Shaping a nanobody against an SMI1/KNR4 family protein

The target is an SMI1/KNR4 family protein from Actinomycetes: MTEMTINGLPLPAALAAAIEEERWVAPSDETILEQVFTEKPQDPSFYTFDYMQVENQQWQGVATRHPELCGTPDDSMPPGDIDPNLSVLIGDLGYDMPFALDFRTSRTAPRVIYASLSSGLWITVATRIEDLLTKLGLQSASSASSPTDEHPTPWSSRPET

The starting nanobody, numbered sequentially along its chain, is: QVQLQQSGGGLVQAGGSLRLSCAASGRTDSIYFVGWFRQAPGKEREFVGGINWIRGRTTYADSVRGRFTISRDDAKATVYLQMNSLKPEDTAVYYCATSDTKFLGRSPKIYAIWGQGTQVTVSS

Predicted structure:
């Protein structure tokens, strides 16, 4: 089981690994962000786990006080809205441009949704975090390589005295 | 409640610099974000930039990026707007404002508390 949780919601293993391996960072080529999110980034920030905890501690209260942040259900650009109790903010493209895991569809494989500046709706940008990582070029190269389960001493045999 | 007292401003030649201050008092532990806005005669109030009160992360409107810098002094509970390379089109009344959120931070509607305003005039 993954050990990273935010407000009782488990981060997907792929995201937890990316955070631990310091791969969860905004791509330097911002055209990639614009293609994936369909909006130009303004100062993107992909959250470290500590920052994620702080931002999400405040998110539920802020969404209650400012319900317009939560959008409106929309069938043509689903979901259109966000449930602050079943979401985790994981980054932003700028202060008004957060994106989140949406656990309404799955506790183990939440989708990624983004607060579109132009529409005020939360739109799906990836159905799984692994797909987002691939689109952004943040997937682990080592996850496609050989097993790394080596014993503690790969040279356990010694030369005879 | 929170109270905001602005200072600084005045008349400066194009290319010059000014520093505006926004001192917070009262229940400053309720502040999350401080925004700077400006309003020129006959125009709508526009976002200039802002700062996360706790973490110090800043953001700027494109029209001022690279020329204006926002900073804070925690001991004085004060936010500063350093304006460099001023242009005549920067002439406006400048306002600071506070919000309990960074979200929709370019919209004046999320700001509950406003400073009194400070005139900045940039002569050509």
């Amino acid at each position: 089981m993954t050990e990273m949780t935010i407000n009782g919601l488990p981060l997907p293993a792929a995201l937890a690994a990316a955070i631990e391996e310091e791969r969860w960072v905004a791509p330097s080529d911002e055209t990639i962000l614009e293609q994936v999110f369909t909006e130009k980034p303004q100062d993107p920030s992909f959250y470290t786990f500590d920052y994620m905890q702080v931002e999400n501690q405040q998110w539920q209260g802020v969404a209650t006080r400012h319900p317009e942040l939560c959008g409106t259900p929309d069938d043509s650009m689903p979901p259109g809205d966000i449930d602050p109790n079943l979401s985790v903010l994981i980054g932003d493209l700028g202060y008004d441009m957060p994106f989140a895991l949406d656990f309404r569809t799955s506790r183990t494989a939440p989708r990624v949704i983004y607060a579109s500046l132009s529409s005020g709706l939360w739109i799906t940008v990836a159905t799984r975090i692994e797909d987002l990582l691939t689109k952004l070029g943040l997937q682990s190269a080592s996850s496609a390589s050989s097993p790394t389960d080596e014993h503690p001493t790969p040279w356990s045999s010694r030369p005879e005295t | 409640q929170v109270q905001l007292q602005q200072s600084g401003g005045g008349l400066v030649q194009a290319g010059g610099s000014l520093r505006l201050s926004c001192a917070a008092s009262g229940r400053t532990d309720s502040i999350y974000f401080v925004g700077w806005f400006r309003q020129a005669p006959g125009k709508e109030r526009e976002f200039v930039g802002g700062i996360n009160w706790i973490r110090g992360r800043t953001t700027y409107a494109d029209s001022v990026r690279g020329r204006f810098t926002i900073s804070r002094d925690d001991a004085k509970a004060t936010v500063y707007l350093q304006m460099n390379s001023l242009k005549p089109e920067d002439t406006a009344v400048y306002y600071c404002a506070t919000s309990d959120t960074k979200f929709l931070g370019r919209s004046p509607k999320i700001y509950a508390i406003w400073g009194q305003g400070t005139q900045v005039t940039v002569s050509s």

All structures and binding effects here are computed estimates, and it would take experiments to confirm them.

We begin with Asp100→His + Phe103→Met + Gly105→Asn, which comes out far behind the starting baseline in the prediction. In the baseline, these CDR3 residues supply a salt bridge to target Arg65, a ring against target Trp59, Leu69, Leu89 and Pro98, and a backbone hydrogen bond to target Asp96. The variant has no reliable pose, so we cannot tell which mutation matters most.

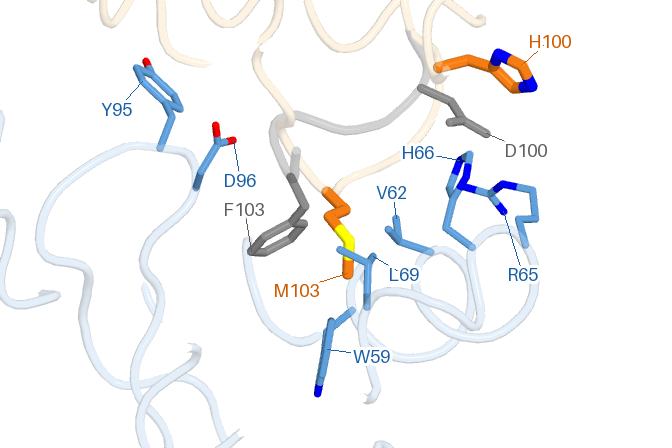
Phe103→Met and Asp100→His are overlaid on the baseline pose near target Trp59 and Arg65, with old side chains gray, new ones orange and target residues blue. Dashes in these pictures mark polar contacts in a single prediction; the text counts only contacts that most of the models share.

Asp100→Lys + Phe103→Tyr + Leu104→His also lands far behind, again without a dependable pose. Lysine would bring positive charge up to target Arg65, and the other mutations add polarity beside target Leu69. Either could plausibly hurt.

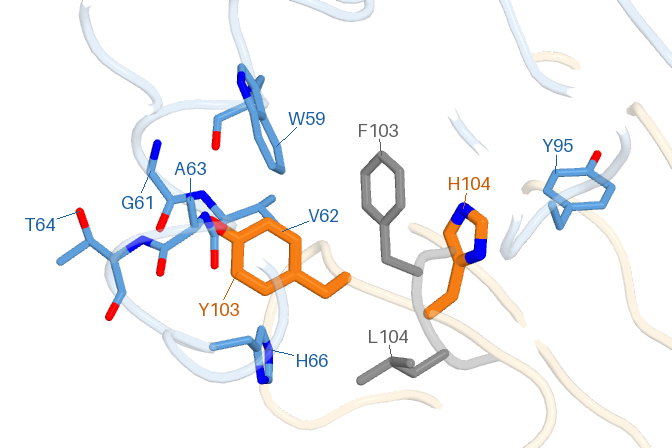
Phe103→Tyr and Leu104→His are overlaid on the baseline pose near target Trp59, Val62 and Tyr95.

Tyr32→Glu + Asn52→Ser + Gly105→Ala + Lys109→Ser comes out ahead and becomes the baseline. In CDR1, residue 32 gives up its hydrogen bond to target Glu55, while Ala105 keeps the backbone bond to target Asp96. Neither serine makes much contact, but the binder's Ile110 now reaches target His66. These contacts do not clearly explain the gain.

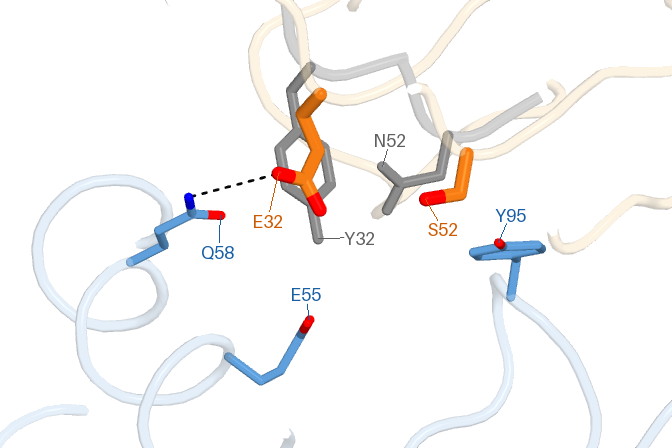
Tyr32→Glu and Asn52→Ser are shown with target Glu55, Gln58 and Tyr95.

With Phe33→Val + Arg57→Tyr + Phe103→Ser + Ile110→Phe, the prediction falls far behind and no trustworthy pose emerges. Arg57, in CDR2, had paired with target Asp43 and Asp92, which uncharged tyrosine cannot do in the same way. Serine also strips away the hydrophobic bulk at 103, so there are several suspects.

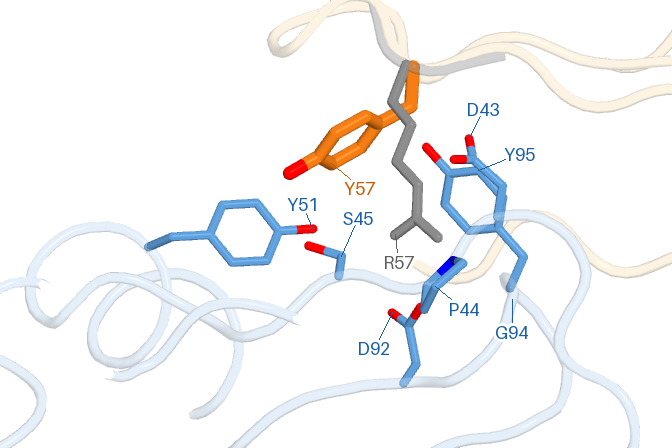
Arg57→Tyr is overlaid on the baseline pose near target Asp43, Asp92 and Tyr95.

Thr101→Phe + Lys102→Tyr + Leu104→Met comes out behind. Phe101 still meets target Val62, and Tyr102 trades a salt bridge with target Glu55 for a hydrogen bond. Met104 reaches target Trp122 but lacks leucine's backbone bond to target Asp96. The pose shifts, perhaps to accommodate the altered loop.

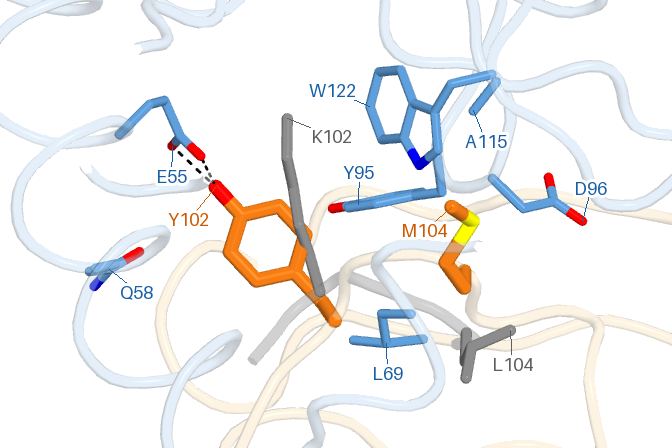
Leu104→Met and Lys102→Tyr are shown with target Glu55, Leu69, Tyr95 and Trp122.

Lys102→Tyr + Pro108→Lys moves ahead in the prediction, and we carry both forward. Tyr102 again hydrogen-bonds to target Glu55 and lies against both it and target Tyr95. Residue 108 has no lasting contact before or after, though losing proline could relax the loop. The previous setback therefore probably came from tyrosine's companions or their combination with it.

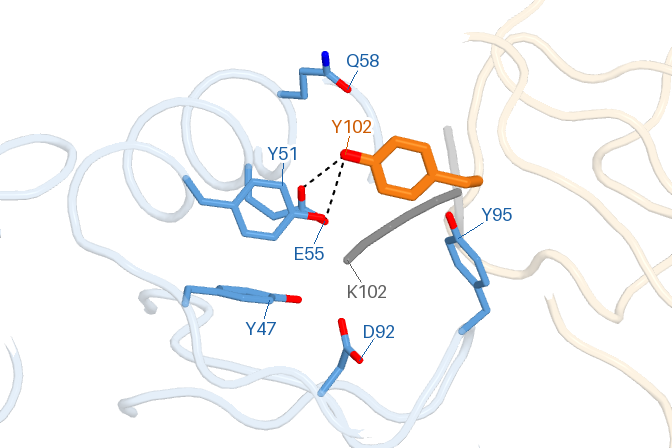
Lys102→Tyr is shown with target Tyr51, Glu55 and Tyr95.

Asp100→Thr + Tyr102→Phe finishes far behind. Threonine only grazes target Arg65, where aspartate had formed a salt bridge. Phenylalanine keeps the ring contacts but has no hydroxyl to offer target Glu55. Both polar links vanish together, so we cannot divide the blame.

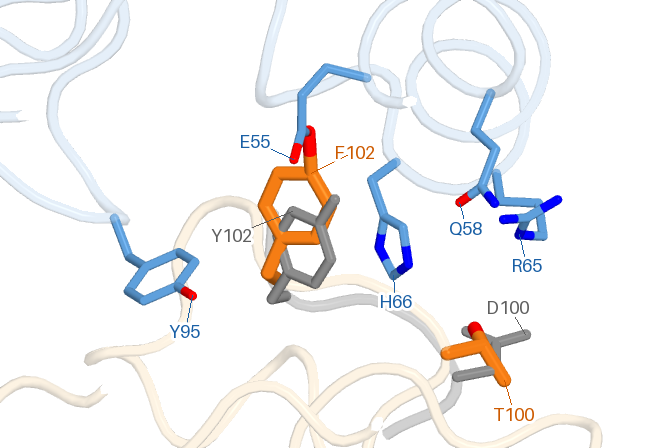
Tyr102→Phe and Asp100→Thr are shown with target Glu55, Arg65 and Tyr95.

The prediction puts Phe33→Ala + Ser107→Leu ahead, making it our baseline. Residue 33 lets go of target Tyr95, and Leu107 just brushes target Leu69. Elsewhere, the binder's Ser52 settles against Tyr95, while its Asp100 adds hydrogen bonds to target Arg65 and His66. Removing a bulky ring may let its neighbors fit better.

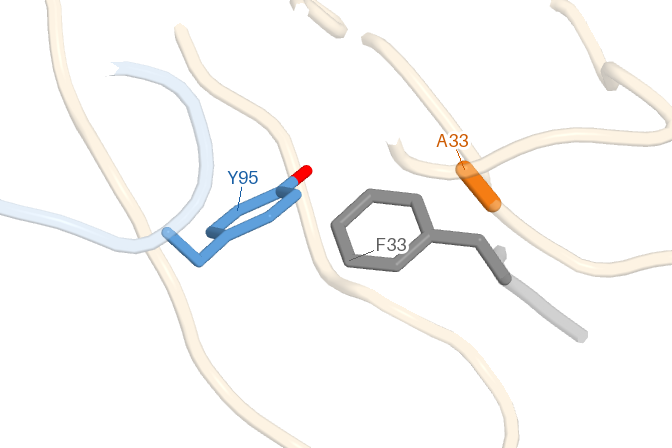
Phe33→Ala is shown with target Tyr95.

Phe103→Asp + Arg106→Met + Leu107→Phe comes out far behind, with no credible pose. Aspartate would put negative charge where the ring lay against target Glu55, Trp59 and Leu89. Methionine, meanwhile, cannot reproduce arginine's salt bridge to target Asp96.

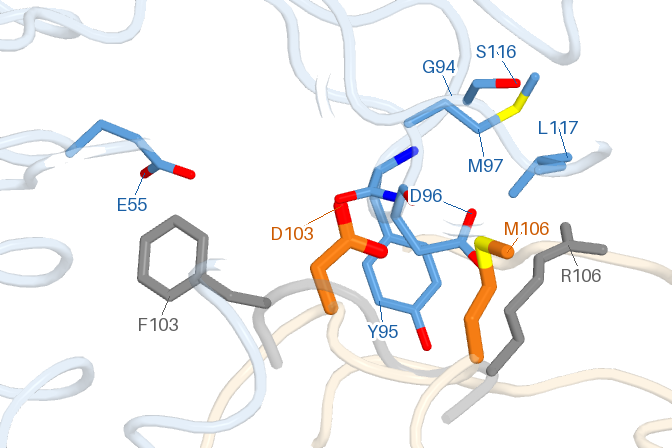
Phe103→Asp and Arg106→Met are overlaid on the baseline pose near target Glu55, Asp96 and Leu117.

Next is Arg55→Ala + Thr58→Trp in CDR2, which trails by a wide margin. The binder's Arg55 had rested against target Tyr51 and formed a salt bridge with target Glu55. Alanine reaches neither, and tryptophan finds no stable partner to compensate. Losing arginine is a likely cause, though it is not tested alone.

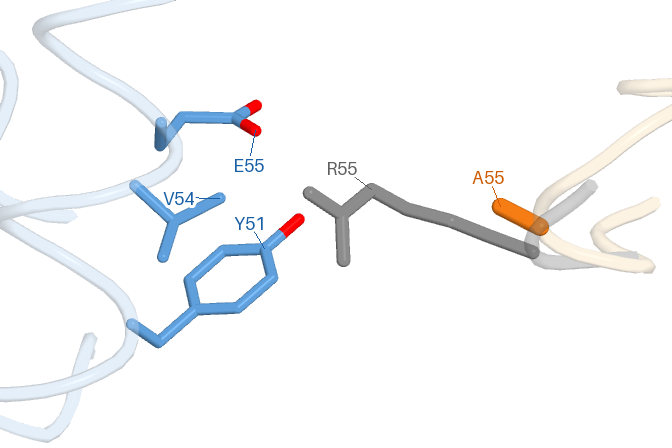
Arg55→Ala is shown with target Tyr51, Val54 and Glu55.

Asp29→Phe + Ile54→Val + Tyr102→His comes out ahead and is kept. Positions 29 and 54 stay out of regular contact. Histidine, a smaller polar ring, preserves the hydrogen bond to target Glu55 and the contact with target Tyr95. The binder's Ser109 gains a hydrogen bond to target Glu68, but the source of the improvement remains uncertain.

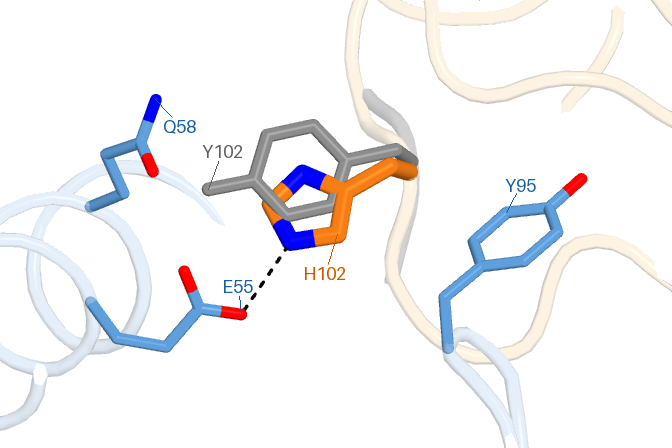
Tyr102→His is shown with target Glu55, Gln58 and Tyr95.

For Gly50→Thr + Leu104→Ile + Leu107→Met, the prediction is again ahead, and the baseline advances. Where glycine hardly met target Tyr95, Thr50 touches it and forms a hydrogen bond, and the binder's Ser52 adds a backbone bond. Ile104 keeps target Leu69 and Pro98 while reaching Trp122, whereas Met107 loosens its contact with Leu69. The closer fit around Tyr95 is a plausible contributor.

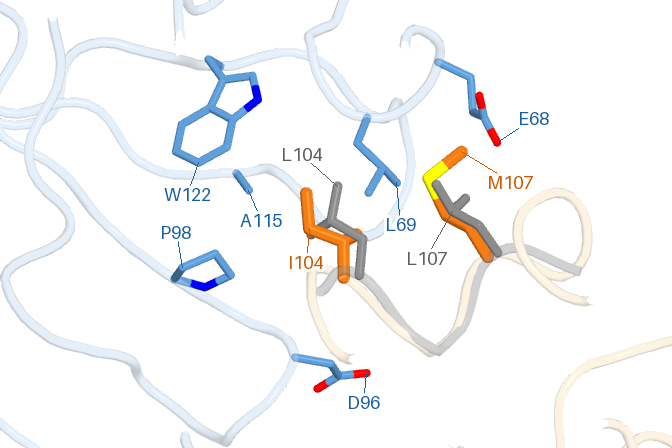
Leu104→Ile and Leu107→Met are shown with target Leu69, Pro98 and Trp122.

Ser52→Arg + Phe103→Tyr drops far behind, despite new polar contacts. Arg52 forms a salt bridge with target Glu55, and Tyr103 hydrogen-bonds to the backbone of target Glu55 and Trp59. However, binder residues 50 to 52 lose their hold on target Tyr95. The new bonds apparently fail to repay that loss, or the cost of burying a hydroxyl.

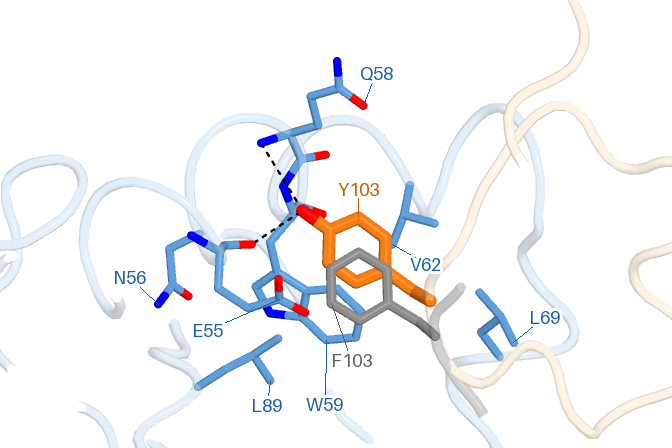
Phe103→Tyr is shown with target Glu55, Trp59, Val62 and Leu89.

Ser52→Asn + His102→Tyr + Ile104→Leu comes out about level, so the baseline stays. Asn52 keeps the backbone bond to target Tyr95, Tyr102 keeps the bond to target Glu55, and Leu104 gives up only target Trp122. Each position seems to accept either residue, unless opposing effects cancel.

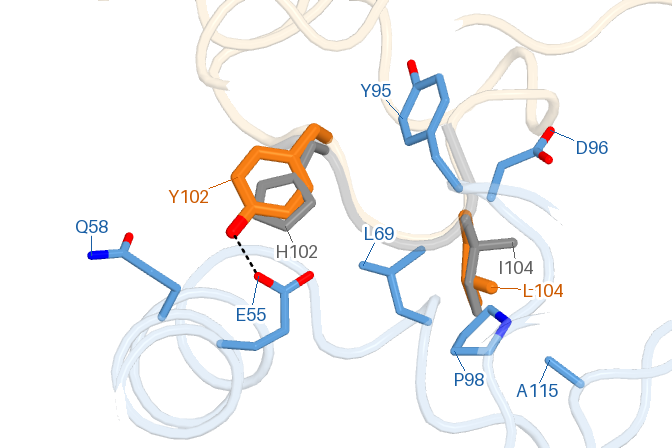
Ile104→Leu and His102→Tyr are shown with target Glu55, Leu69, Tyr95 and Pro98.

Arg57→Ile + Thr58→Ile + Asp100→Glu + Ser109→His ends up far behind. Ile57 still touches target Tyr95 but loses target Asp43 and Asp92, Ile58 finds no partner, and His109 lacks serine's hydrogen bond to target Glu68. Glu100 keeps its charge yet loses target Arg65 and His66, suggesting that length matters too. The hydrogen bonds from binder residues 50 to 52 to Tyr95 also disappear.

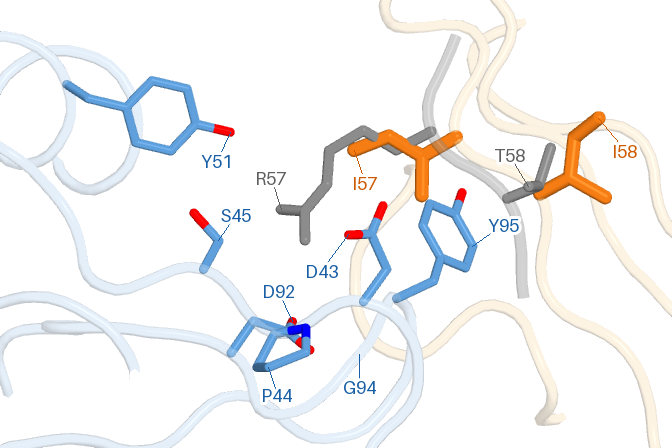
Arg57→Ile and Thr58→Ile are shown with target Asp43, Asp92 and Tyr95.

Thr59→Tyr + Ser109→Lys comes out behind in the prediction. Tyr59 spreads over target Tyr95 and Met97 but loses threonine's hydrogen bond to target Asp96. Lys109 scarcely meets target Glu68, despite their opposite charges. CDR3 gains backbone bonds while CDR2 loses bonds to Tyr95, an exchange that appears unfavorable.

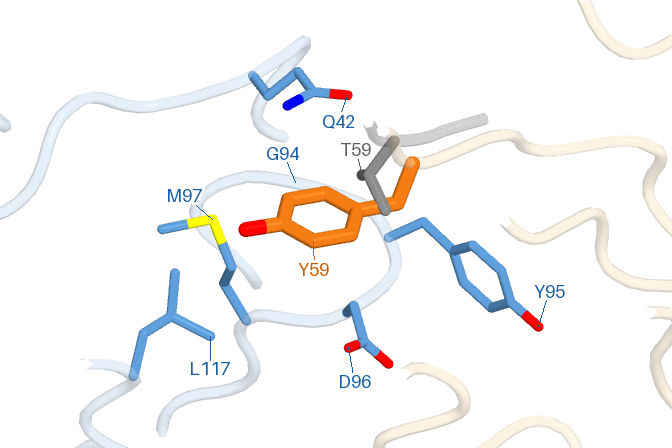
Thr59→Tyr is shown with target Gln42, Tyr95, Asp96 and Met97.

Ile51→Tyr + Arg106→His falls well behind, by a large margin. Binder residue 51 loses its backbone bond to target Tyr95, as does neighboring Ser52. His106 still touches target Leu117 and bonds to the Tyr95 backbone, but the salt bridge with target Asp96 is gone. Either disruption could contribute.

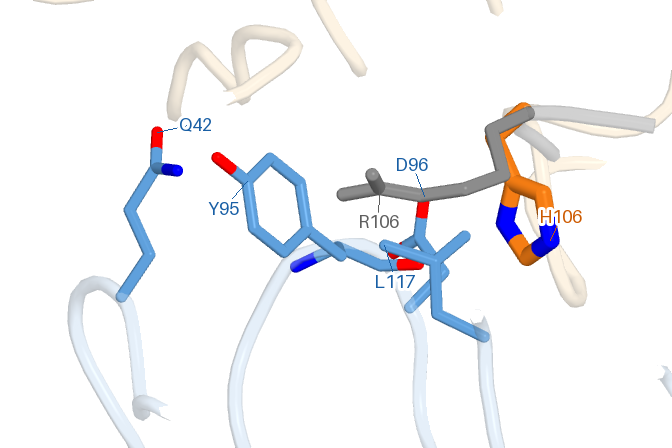
Arg106→His is shown with target Tyr95, Asp96 and Leu117.

The best design is therefore the baseline reached with Gly50→Thr + Leu104→Ile + Leu107→Met. It comes out far ahead of the starting nanobody in the prediction, with a confidently modelled interface. Its sequence is: QVQLQQSGGGLVQAGGSLRLSCAASGRTFSIEAVGWFRQAPGKEREFVGTISWVRGRTTYADSVRGRFTISRDDAKATVYLQMNSLKPEDTAVYYCATSDTHFIARMKSIYAIWGQGTQVTVSS

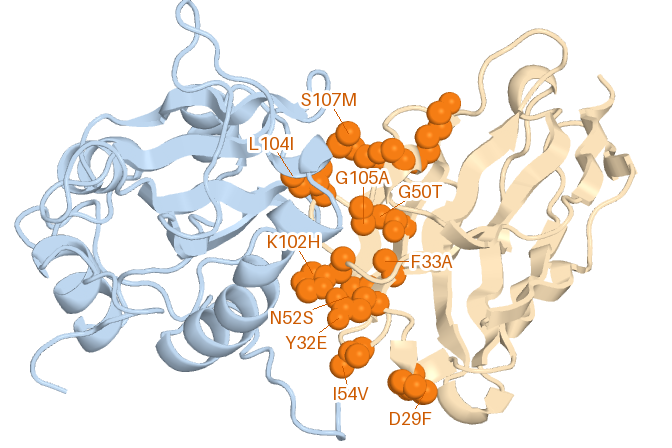
The final complex shows the target in pale blue, the binder in pale orange and side chains that differ from the start as orange spheres.

So what does this target want? Because the mutations came in groups, we are reading patterns rather than isolated effects. The predictions favor a close fit around target Tyr95, with binder Thr50, Ile51 and a small polar residue at 52. They favor phenylalanine at binder position 103, against target Trp59, Val62 and Leu89, and isoleucine or leucine at 104, against target Leu69 and Pro98. At 102, they favor a ring that can hydrogen-bond to target Glu55, either histidine or tyrosine.

Around this core, the predictions favor matched charges: binder Asp100 with target Arg65, binder Arg57 with target Asp92, and binder Arg106 with target Asp96. The binder's Arg55 is worth keeping beside target Tyr51, as are its small hydroxyl-bearing Thr59 and Ser109 beside target Asp96 and Glu68. The predictions argue against replacing Phe103, disturbing those charged pairs, or adding bulk at binder positions 51, 52, 58 and 59 that may unsettle the fit around target Tyr95.